User: The target is a CHY-type domain-containing protein from Saccharomycetales.

Target sequence: MPLVLGPVVDNETRCVHYHSSLDVIAIKFKCCGRFYPCYKCHEECETHPVEKWPKAELATAQIILCGCCKSLLTFLEYSGHGDRCMSCGANFNPGCSNHYDIYFDVEKKKERITDEI

Starting nanobody, numbered sequentially along the chain: QVQLVESGGGLVQAGGSLKVSCAASGRTRYISATAWFRQAPGKEREFVSGISRDGSTDYADSVKGRFTISRDNTKNTVSLQMDSLKPEDTAVYYCAAVMALYIHDVREEDYGYWGQGTQVTVSS

Backbone model:
């Protein structure tokens, strides 16, 4: 299991900033190679800015830690399974997708259905 | 979000004793471990002693049996009692703190909060 830094509040990597029942991931930061529960934890504990993971690495770099089962996931494994851990089935917070652009070089697709529904 | 301030350094004769203290302020309840490091002139900084949130302690081999680390949670202080001091203990002593889920793999470079250092000089 990798070292997880920051003001963590439990054994499932919840932190002082995000601690709902679904806040169970930690993220490896490209800039330093260290795991933190969120970008705010990184900002509090480090003096350098966040560097995004390049698109080419999102399929291969093991950068998401599931706090429930301690499995390491690539971004594609993490984001590709309906907000659930592919290893243990734990539910992830779907709202984390609103912050993907902080951590990862990803494009946000438009959804025409949200405008009509 | 954590500030650390060392105190208690000074000059002492070989065989003597000295106590250094580290006062923490800010977001102290999330500190997972506090450690003392020291750096002598011309040498690399080295681990001296550490204390974890659960009270477990660790010591470098060079100080075992002579130094005692302790914590006072009511004062948010970590202290290092240094007995049987030798001239080779002369160094600047630094207090450092880390926030982590588990501390067993924490290295010096993972400590995110450092004090200014306090000089300890042991004369022969």
């Amino acid at each position: 299991m990798p070292l997880v830094l920051g003001p963590v509040v439990d054994n499932e990597t919840r932190c002082v900033h995000y601690h709902s029942s679904l806040d169970v991931i930690a993220i490896k930061f490209k800039c330093c190679g260290r795991f933190y529960p969120c970008y705010k934890c990184h900002e509090e504990c480090e003096t350098h800015p966040v560097e995004k993971w390049p698109k080419a690495e999102l399929a291969t770099a093991q950068i998401i830690l599931c706090g429930c089962c301690k499995s390491l996931l690539t971004f594609l494994e993490y984001s590709g399974h309906g907000d659930r851990c592919m290893s243990c089935g734990a539910n992830f917070n779907p709202g984390c997708s609103n912050h993907y652009d902080i951590y990862f070089d990803v494009e946000k697709k438009k959804e025409r259905i949200t405008d009509e529904i | 979000q954590v500030q650390l301030v060392e105190s208690g350094g000074g000059l002492v004769q070989a065989g003597g004793s000295l106590k250094v203290s580290c006062a923490a302020s800010g977001r102290t309840r999330y500190i997972s471990a506090t450690a003392w490091f020291r750096q002598a002139p011309g040498k690399e900084r080295e681990f001296v002693s550490g204390i974890s949130r659960d009270g477990s302690t660790d010591y470098a081999d060079s100080v075992k049996g002579r130094f005692t680390i302790s914590r006072d949670n009511t004062k948010n202080t970590v202290s290092l009692q240094m007995d049987s001091l030798k001239p080779e203990d002369t160094a600047v002593y630094y207090c450092a703190a880390v926030m982590a889920l588990y501390i067993h793999d924490v290295r010096e470079e993972d400590y995110g909060y450092w004090g200014q250092g306090t000089q300890v000089t042991v004369s022969s």

All structures and outcomes here are computed by a structural model, so they are plausible but unmeasured.

What does R27H+Y30H+D110S do? In the nanobody's CDR1, Arg27 forms a salt bridge with target Glu44, and Tyr30 rests on Pro7 and Val16. In CDR3, Asp110 pairs with target Arg34 and touches Leu3.

Model: Predicted affinity decreases sharply, and the variant cannot be placed reliably. Removing two salt bridges at once is a likely cause, though the replacements cannot be judged separately.

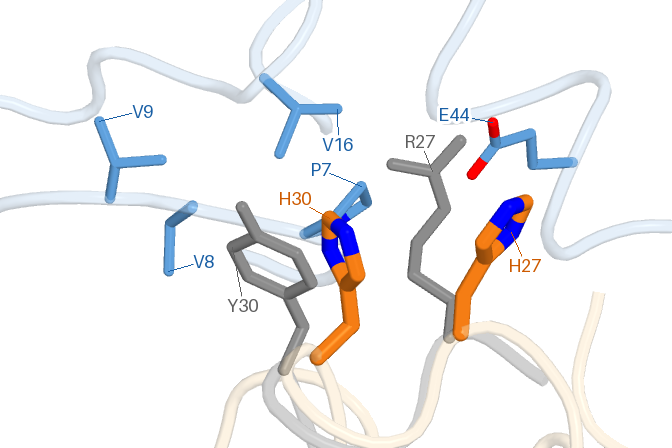
Y30H and R27H overlaid on the parent's pose near target Pro7, Val16 and Glu44, with old side chains gray, new ones orange and target residues blue. Each close-up shows one of several predicted models, with close polar atoms joined by dashes; the description keeps to bonds found in a majority of the models.

User: And L101R? Leu101 in CDR3 lies against target Met1 and Val8, with a backbone hydrogen bond to Val4.

Model: It ranks far worse, with no dependable pose. A charged guanidinium group probably suits this largely nonpolar patch poorly.

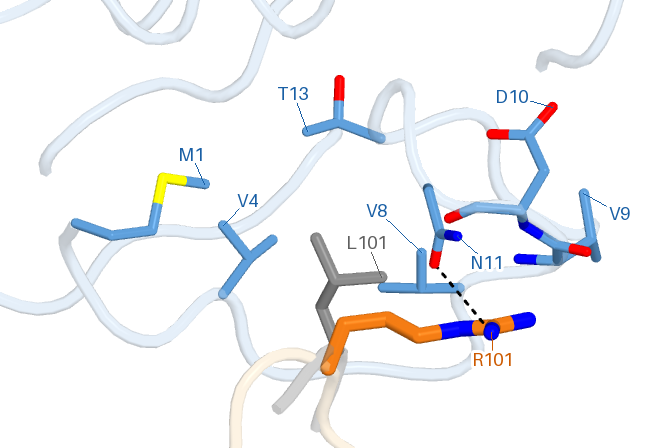
L101R near target Met1, Val4 and Val8.

User: How about M99Y+L101V? Met99, also in CDR3, covers target Gly6 and Pro7 and bonds to Gly6 backbone to backbone, while Leu101 covers Met1 and Val8.

Model: The modelled interface deteriorates badly, leaving the pose uncertain. Valine may be too short to fill leucine's place, but this pair does not isolate it.

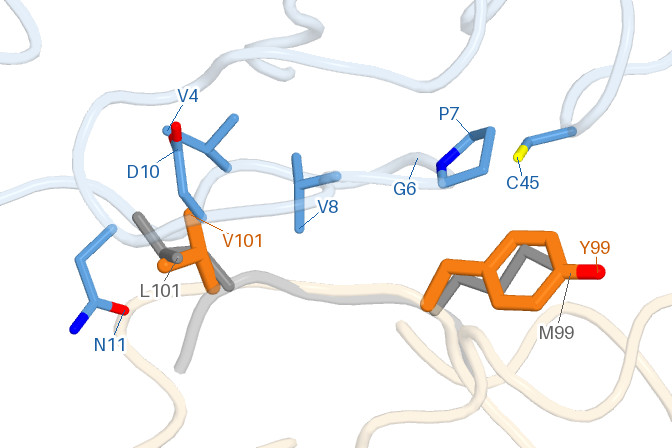
M99Y and L101V near target Gly6, Pro7 and Val8.

User: What happens with L101M+Y102D? Both original CDR3 residues touch target Met1, and Leu101 also reaches Val8.

Model: This variant outperforms the parent in silico and takes its place. Met101 keeps the backbone bond to target Val4 and contacts Met1, Val4, Val8, Asn11 and Thr13, whereas Asp102 only grazes Met1 and Leu3. Methionine's longer, flexible chain plausibly fills the site better, although Asp102 may also contribute.

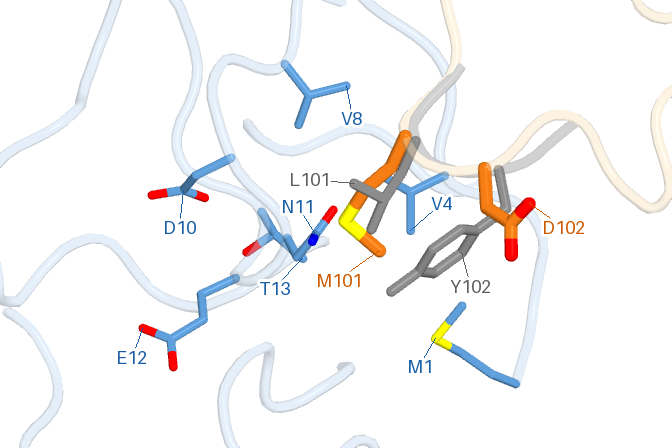
L101M and Y102D near target Met1, Val4, Val8, Asn11 and Thr13.

User: What about G112S? Gly112 in CDR3 has no consistent contact with the target.

Model: Predicted affinity increases, and Ser112 is carried forward. It sits against target Cys45, at the end of a short helix, and hydrogen-bonds to that residue's backbone. A small polar side chain seems to use space that glycine leaves empty.

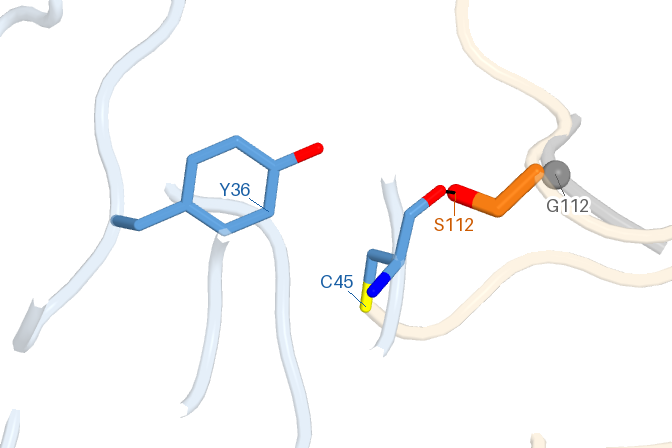
G112S near target Tyr36 and Cys45.

User: How does E109T+D110Y fare? In CDR3, the backbone of Glu109 hydrogen-bonds to target Arg34. Asp110 forms a salt bridge with that arginine and touches Leu3 and Leu5.

Model: It is far inferior by the score, and its placement is unreliable. Two acidic groups disappear beside a positive target residue, and tyrosine adds bulk. Losing the salt bridge is the likeliest explanation.

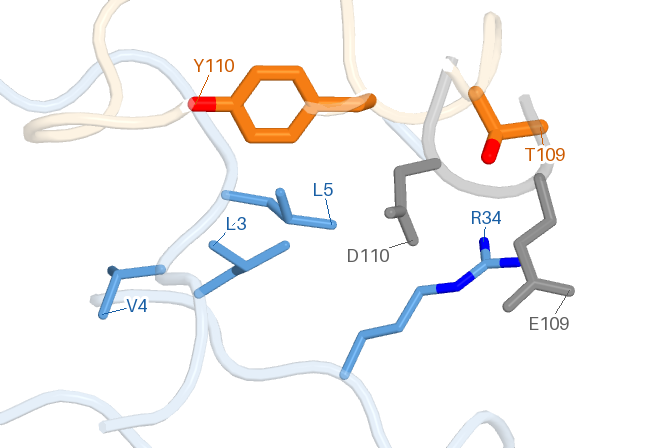
E109T and D110Y near target Leu3, Leu5 and Arg34.

User: And Y30E by itself? The nanobody's Tyr30 lies over target Pro7 and Val16.

Model: The variant ranks much worse, and the model settles on no clear pose. In this parent, the ring may provide nonpolar contact that the rest of the interface cannot make up for.

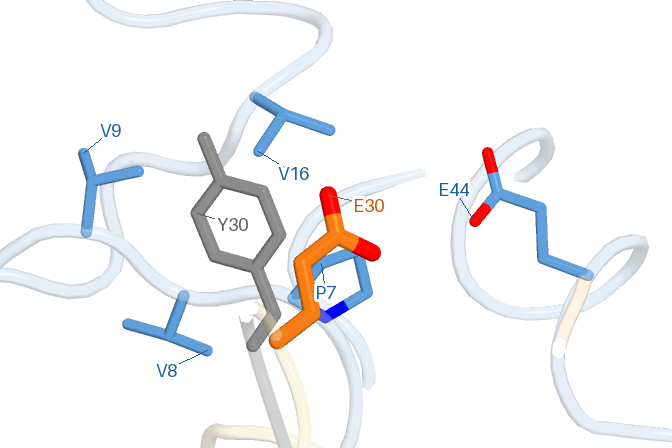
Y30E overlaid on the parent's pose near target Pro7 and Val16.

User: What comes of M99F+M101L? Met99 covers target Gly6 and Pro7, and Met101 stretches from Met1 to Asn11 and Thr13.

Model: The pair underperforms in silico. Both backbone bonds survive, Phe99 additionally reaches target Cys45, and the nanobody's Arg27 gains contact with Pro7. Leu101, however, falls short of Asn11 and Thr13. That lost reach may outweigh the gains, though the effect of Phe99 is not isolated.

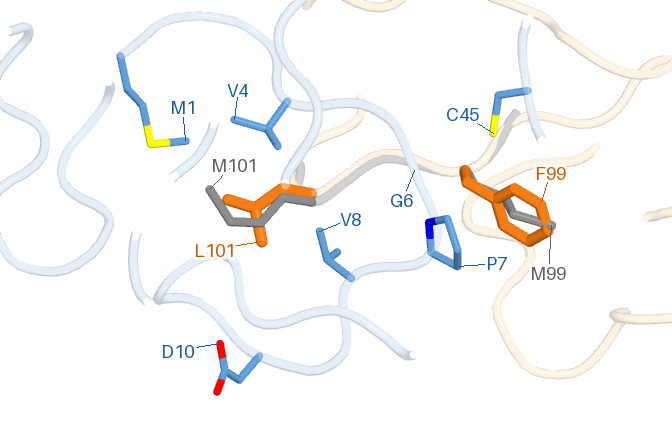
M99F and M101L near target Gly6, Pro7, Val8 and Cys45.

User: Does A33R matter? Ala33 in CDR1 makes no regular contact with the target.

Model: The ranking is essentially unchanged, so the parent stays. Arg33 finds no lasting partner either, which suggests that this position lies outside the interface.

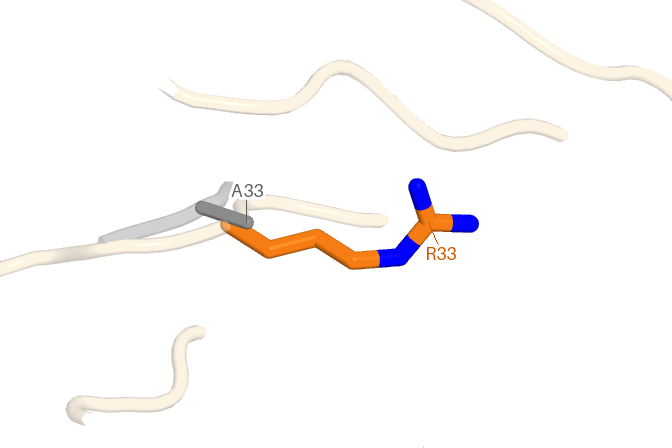
A33R, with no target residue close enough to be drawn.

User: What does A100Y do? Ala100 in CDR3 lightly brushes the target from Leu3 through Gly6.

Model: The modelled interface deteriorates severely, and no trustworthy pose emerges. Position 100 lies between the two nanobody residues that bond to the target's backbone, so a large ring probably pushes the chains apart.

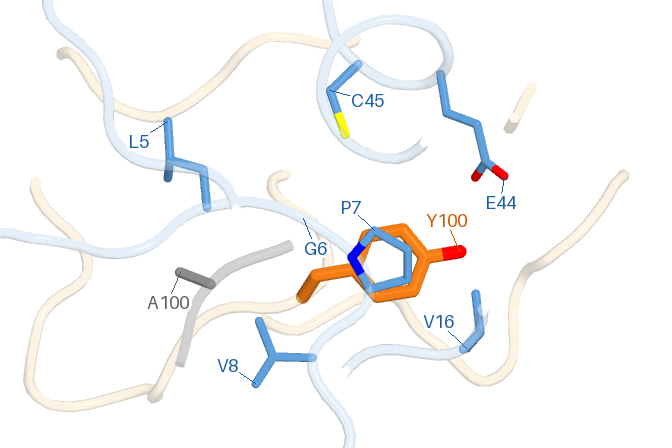
A100Y overlaid on the parent's pose near target Leu5, Gly6 and Pro7.

User: How about D110T+Y113S? Asp110 pairs with target Arg34, and Tyr113 in CDR3 hydrogen-bonds to the backbone of target Glu44.

Model: Predicted affinity decreases steeply, with the pose left unresolved. Threonine cannot form the salt bridge, and serine is probably too short to reach Glu44. Either loss could be responsible.

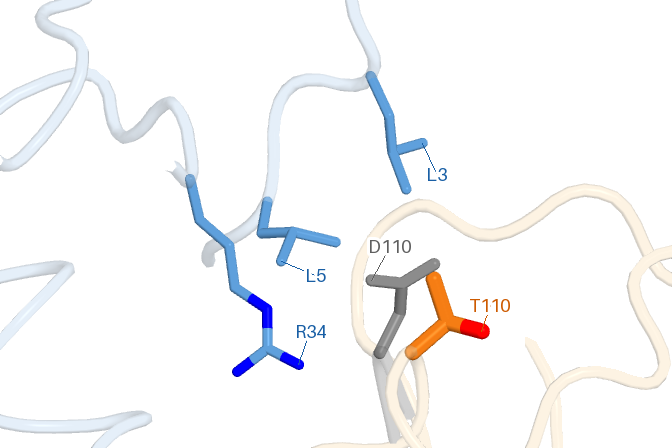
D110T overlaid on the parent's pose near target Leu3, Leu5 and Arg34.

User: And M99I+D105V+Y113S? Met99 rests on target Gly6 and Pro7, Asp105 in CDR3 skims Leu3, and Tyr113 bonds to Glu44.

Model: This one ranks far below the parent and has no reliable placement. Ser113 is again a suspect. Isoleucine's branch close to the main chain might also disturb the backbone pairing at position 99.

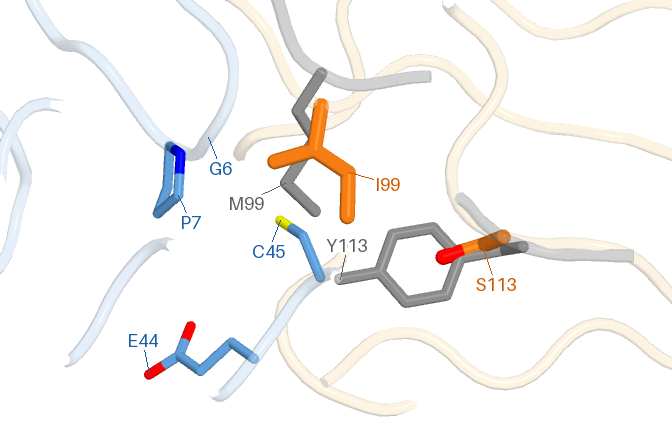
M99I and Y113S near target Gly6, Pro7, Glu44 and Cys45.

User: What about M101S+Y113R? Met101 fills the patch around target Val4 and Val8, and Tyr113 bonds to the Glu44 backbone.

Model: The variant underperforms heavily in silico, without a credible pose. Serine offers little of methionine's nonpolar surface, and flexible arginine may not reproduce the ring's hydrogen bond. Their shares of the loss are unknown.

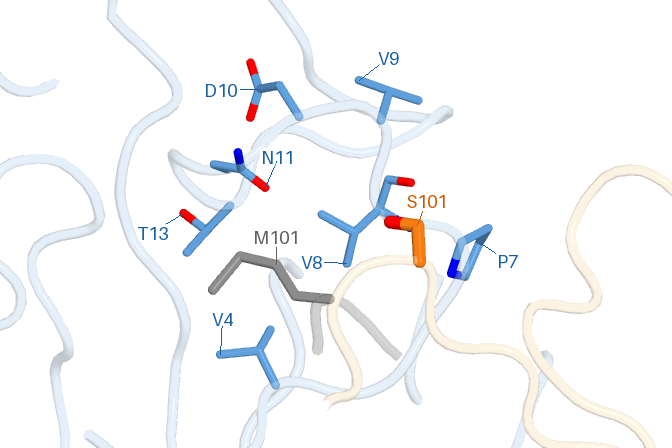
M101S overlaid on the parent's pose near target Val4, Val8, Asn11 and Thr13.

User: What happens with Y30E+M99Y+D105E? Tyr30 touches target Pro7 and Val16, Met99 covers Gly6 and Pro7, and Asp105 just reaches Leu3.

Model: The modelled interface improves, making this the new parent. Glu30 still touches target Pro7 and Val16, Tyr99 keeps the Gly6 bond and extends to Cys45, and Glu105 makes fuller contact with Leu3. Elsewhere in the nanobody, Arg27 gains contact with Pro7 and Val16, and the backbone of framework Gln1 bonds to target Glu44.

Y30E ranks far worse alone, as does M99Y alongside L101V, so context matters. Perhaps Tyr99 and Arg27 together make up for the ring lost beside Pro7, but no single replacement can be credited.

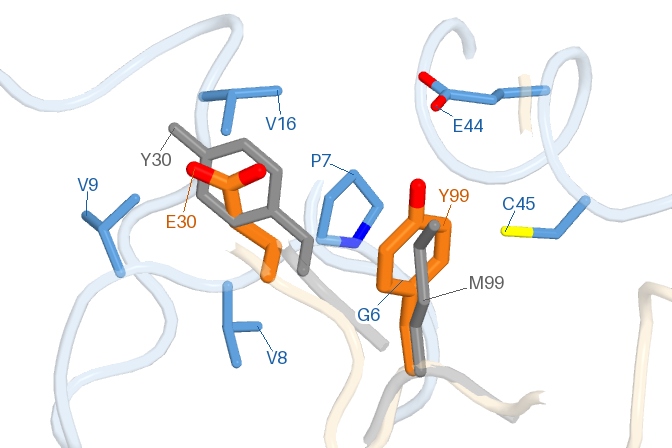
Y30E and M99Y near target Gly6, Pro7, Val16 and Cys45.

User: How does D102N+Y113H compare? Asp102 only brushes target Leu3, while Tyr113 bonds to the Glu44 backbone.

Model: It is superior by the score, and both replacements are kept. His113 preserves that bond with a smaller ring, and Asn102 grazes target Met1 and Leu3. The nanobody's Gln1 now lies against Glu44 but loses the bond made by its own backbone. Tyr99 loses contact with target Cys45, and Ser112 loses its hydrogen bond there. These contacts do not explain the gain.

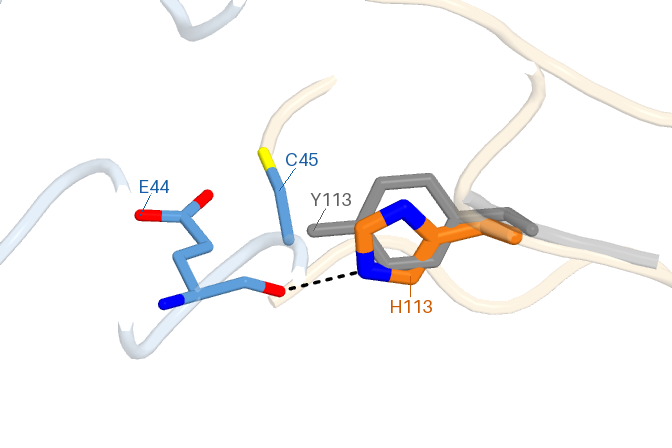
Y113H near target Glu44 and Cys45.

User: And R27Y+Y99K+N102S? Arg27 pairs with target Glu44 and touches Pro7 and Val16. Tyr99 covers Gly6 and Pro7, and Asn102 skims Met1 and Leu3.

Model: Predicted affinity decreases greatly, and the pose becomes uncertain. Losing the salt bridge and putting a lysine charge beside Pro7 both seem more likely causes than the peripheral change at 102.

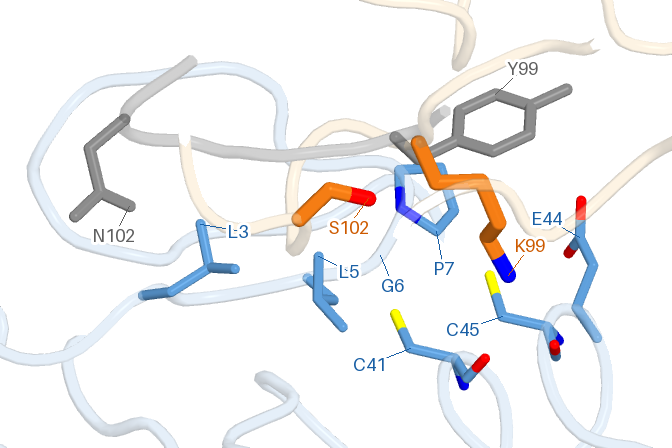
Y99K and N102S overlaid on the parent's pose near target Leu3, Gly6 and Pro7.

User: What does Y99T+V106Y+S112G do? Tyr99 lies on target Gly6 and Pro7, Val106 in CDR3 on Leu3, and Ser112 on Cys45.

Model: It ranks far worse, with no convincing placement. Threonine probably covers less of Pro7, tyrosine may crowd Leu3, and glycine gives up the side chain that meets Cys45. Any of them could contribute.

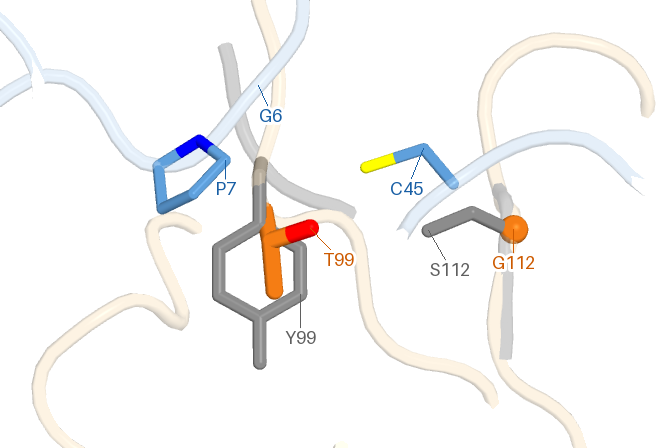
Y99T and S112G near target Gly6, Pro7 and Cys45.

User: Which design is best overall?

Model: The parent carrying Y30E+M99Y+L101M+Y102N+D105E+G112S+Y113H relative to the start. It ranks far better than the starting nanobody, and its interface is predicted with confidence.

Its sequence: QVQLVESGGGLVQAGGSLKVSCAASGRTREISATAWFRQAPGKEREFVSGISRDGSTDYADSVKGRFTISRDNTKNTVSLQMDSLKPEDTAVYYCAAVYAMNIHEVREEDYSHWGQGTQVTVSS

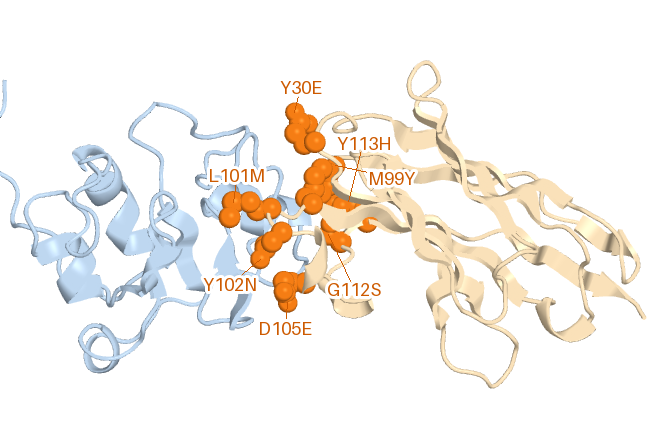
The whole final complex, with the target pale blue, the nanobody pale orange and side chains that differ from the start as orange spheres.

User: What does this target want from a binder?

Model: The predictions favor a CDR3 that runs along the target's N-terminal loop, with positions 99 and 101 bonding to the backbone of Gly6 and Val4. They favor a long, nonpolar methionine at 101, a small alanine at 100, and a sizeable uncharged residue at 99 to cover Pro7. Tyrosine at 99 ranks well in the company of Glu30 and Glu105, and Glu105 and Val106 both meet target Leu3.

Two salt bridges flank this core, from the nanobody's Arg27 to target Glu44 and from its Asp110 to target Arg34. Every variant that removes one ranks far worse, although each carries other replacements too. At the target's Glu44 and Cys45, the predictions favor serine at 112 and a hydrogen-bonding ring, histidine or tyrosine, at 113. Positions 33 and 102 appear more permissive.

The clearest things to avoid are arginine at 101, a bulky ring at 100, and glutamate at 30 without accompanying changes. Less certainly, the predictions disfavor short side chains at 101 and 113, and lysine or beta-branched residues at 99.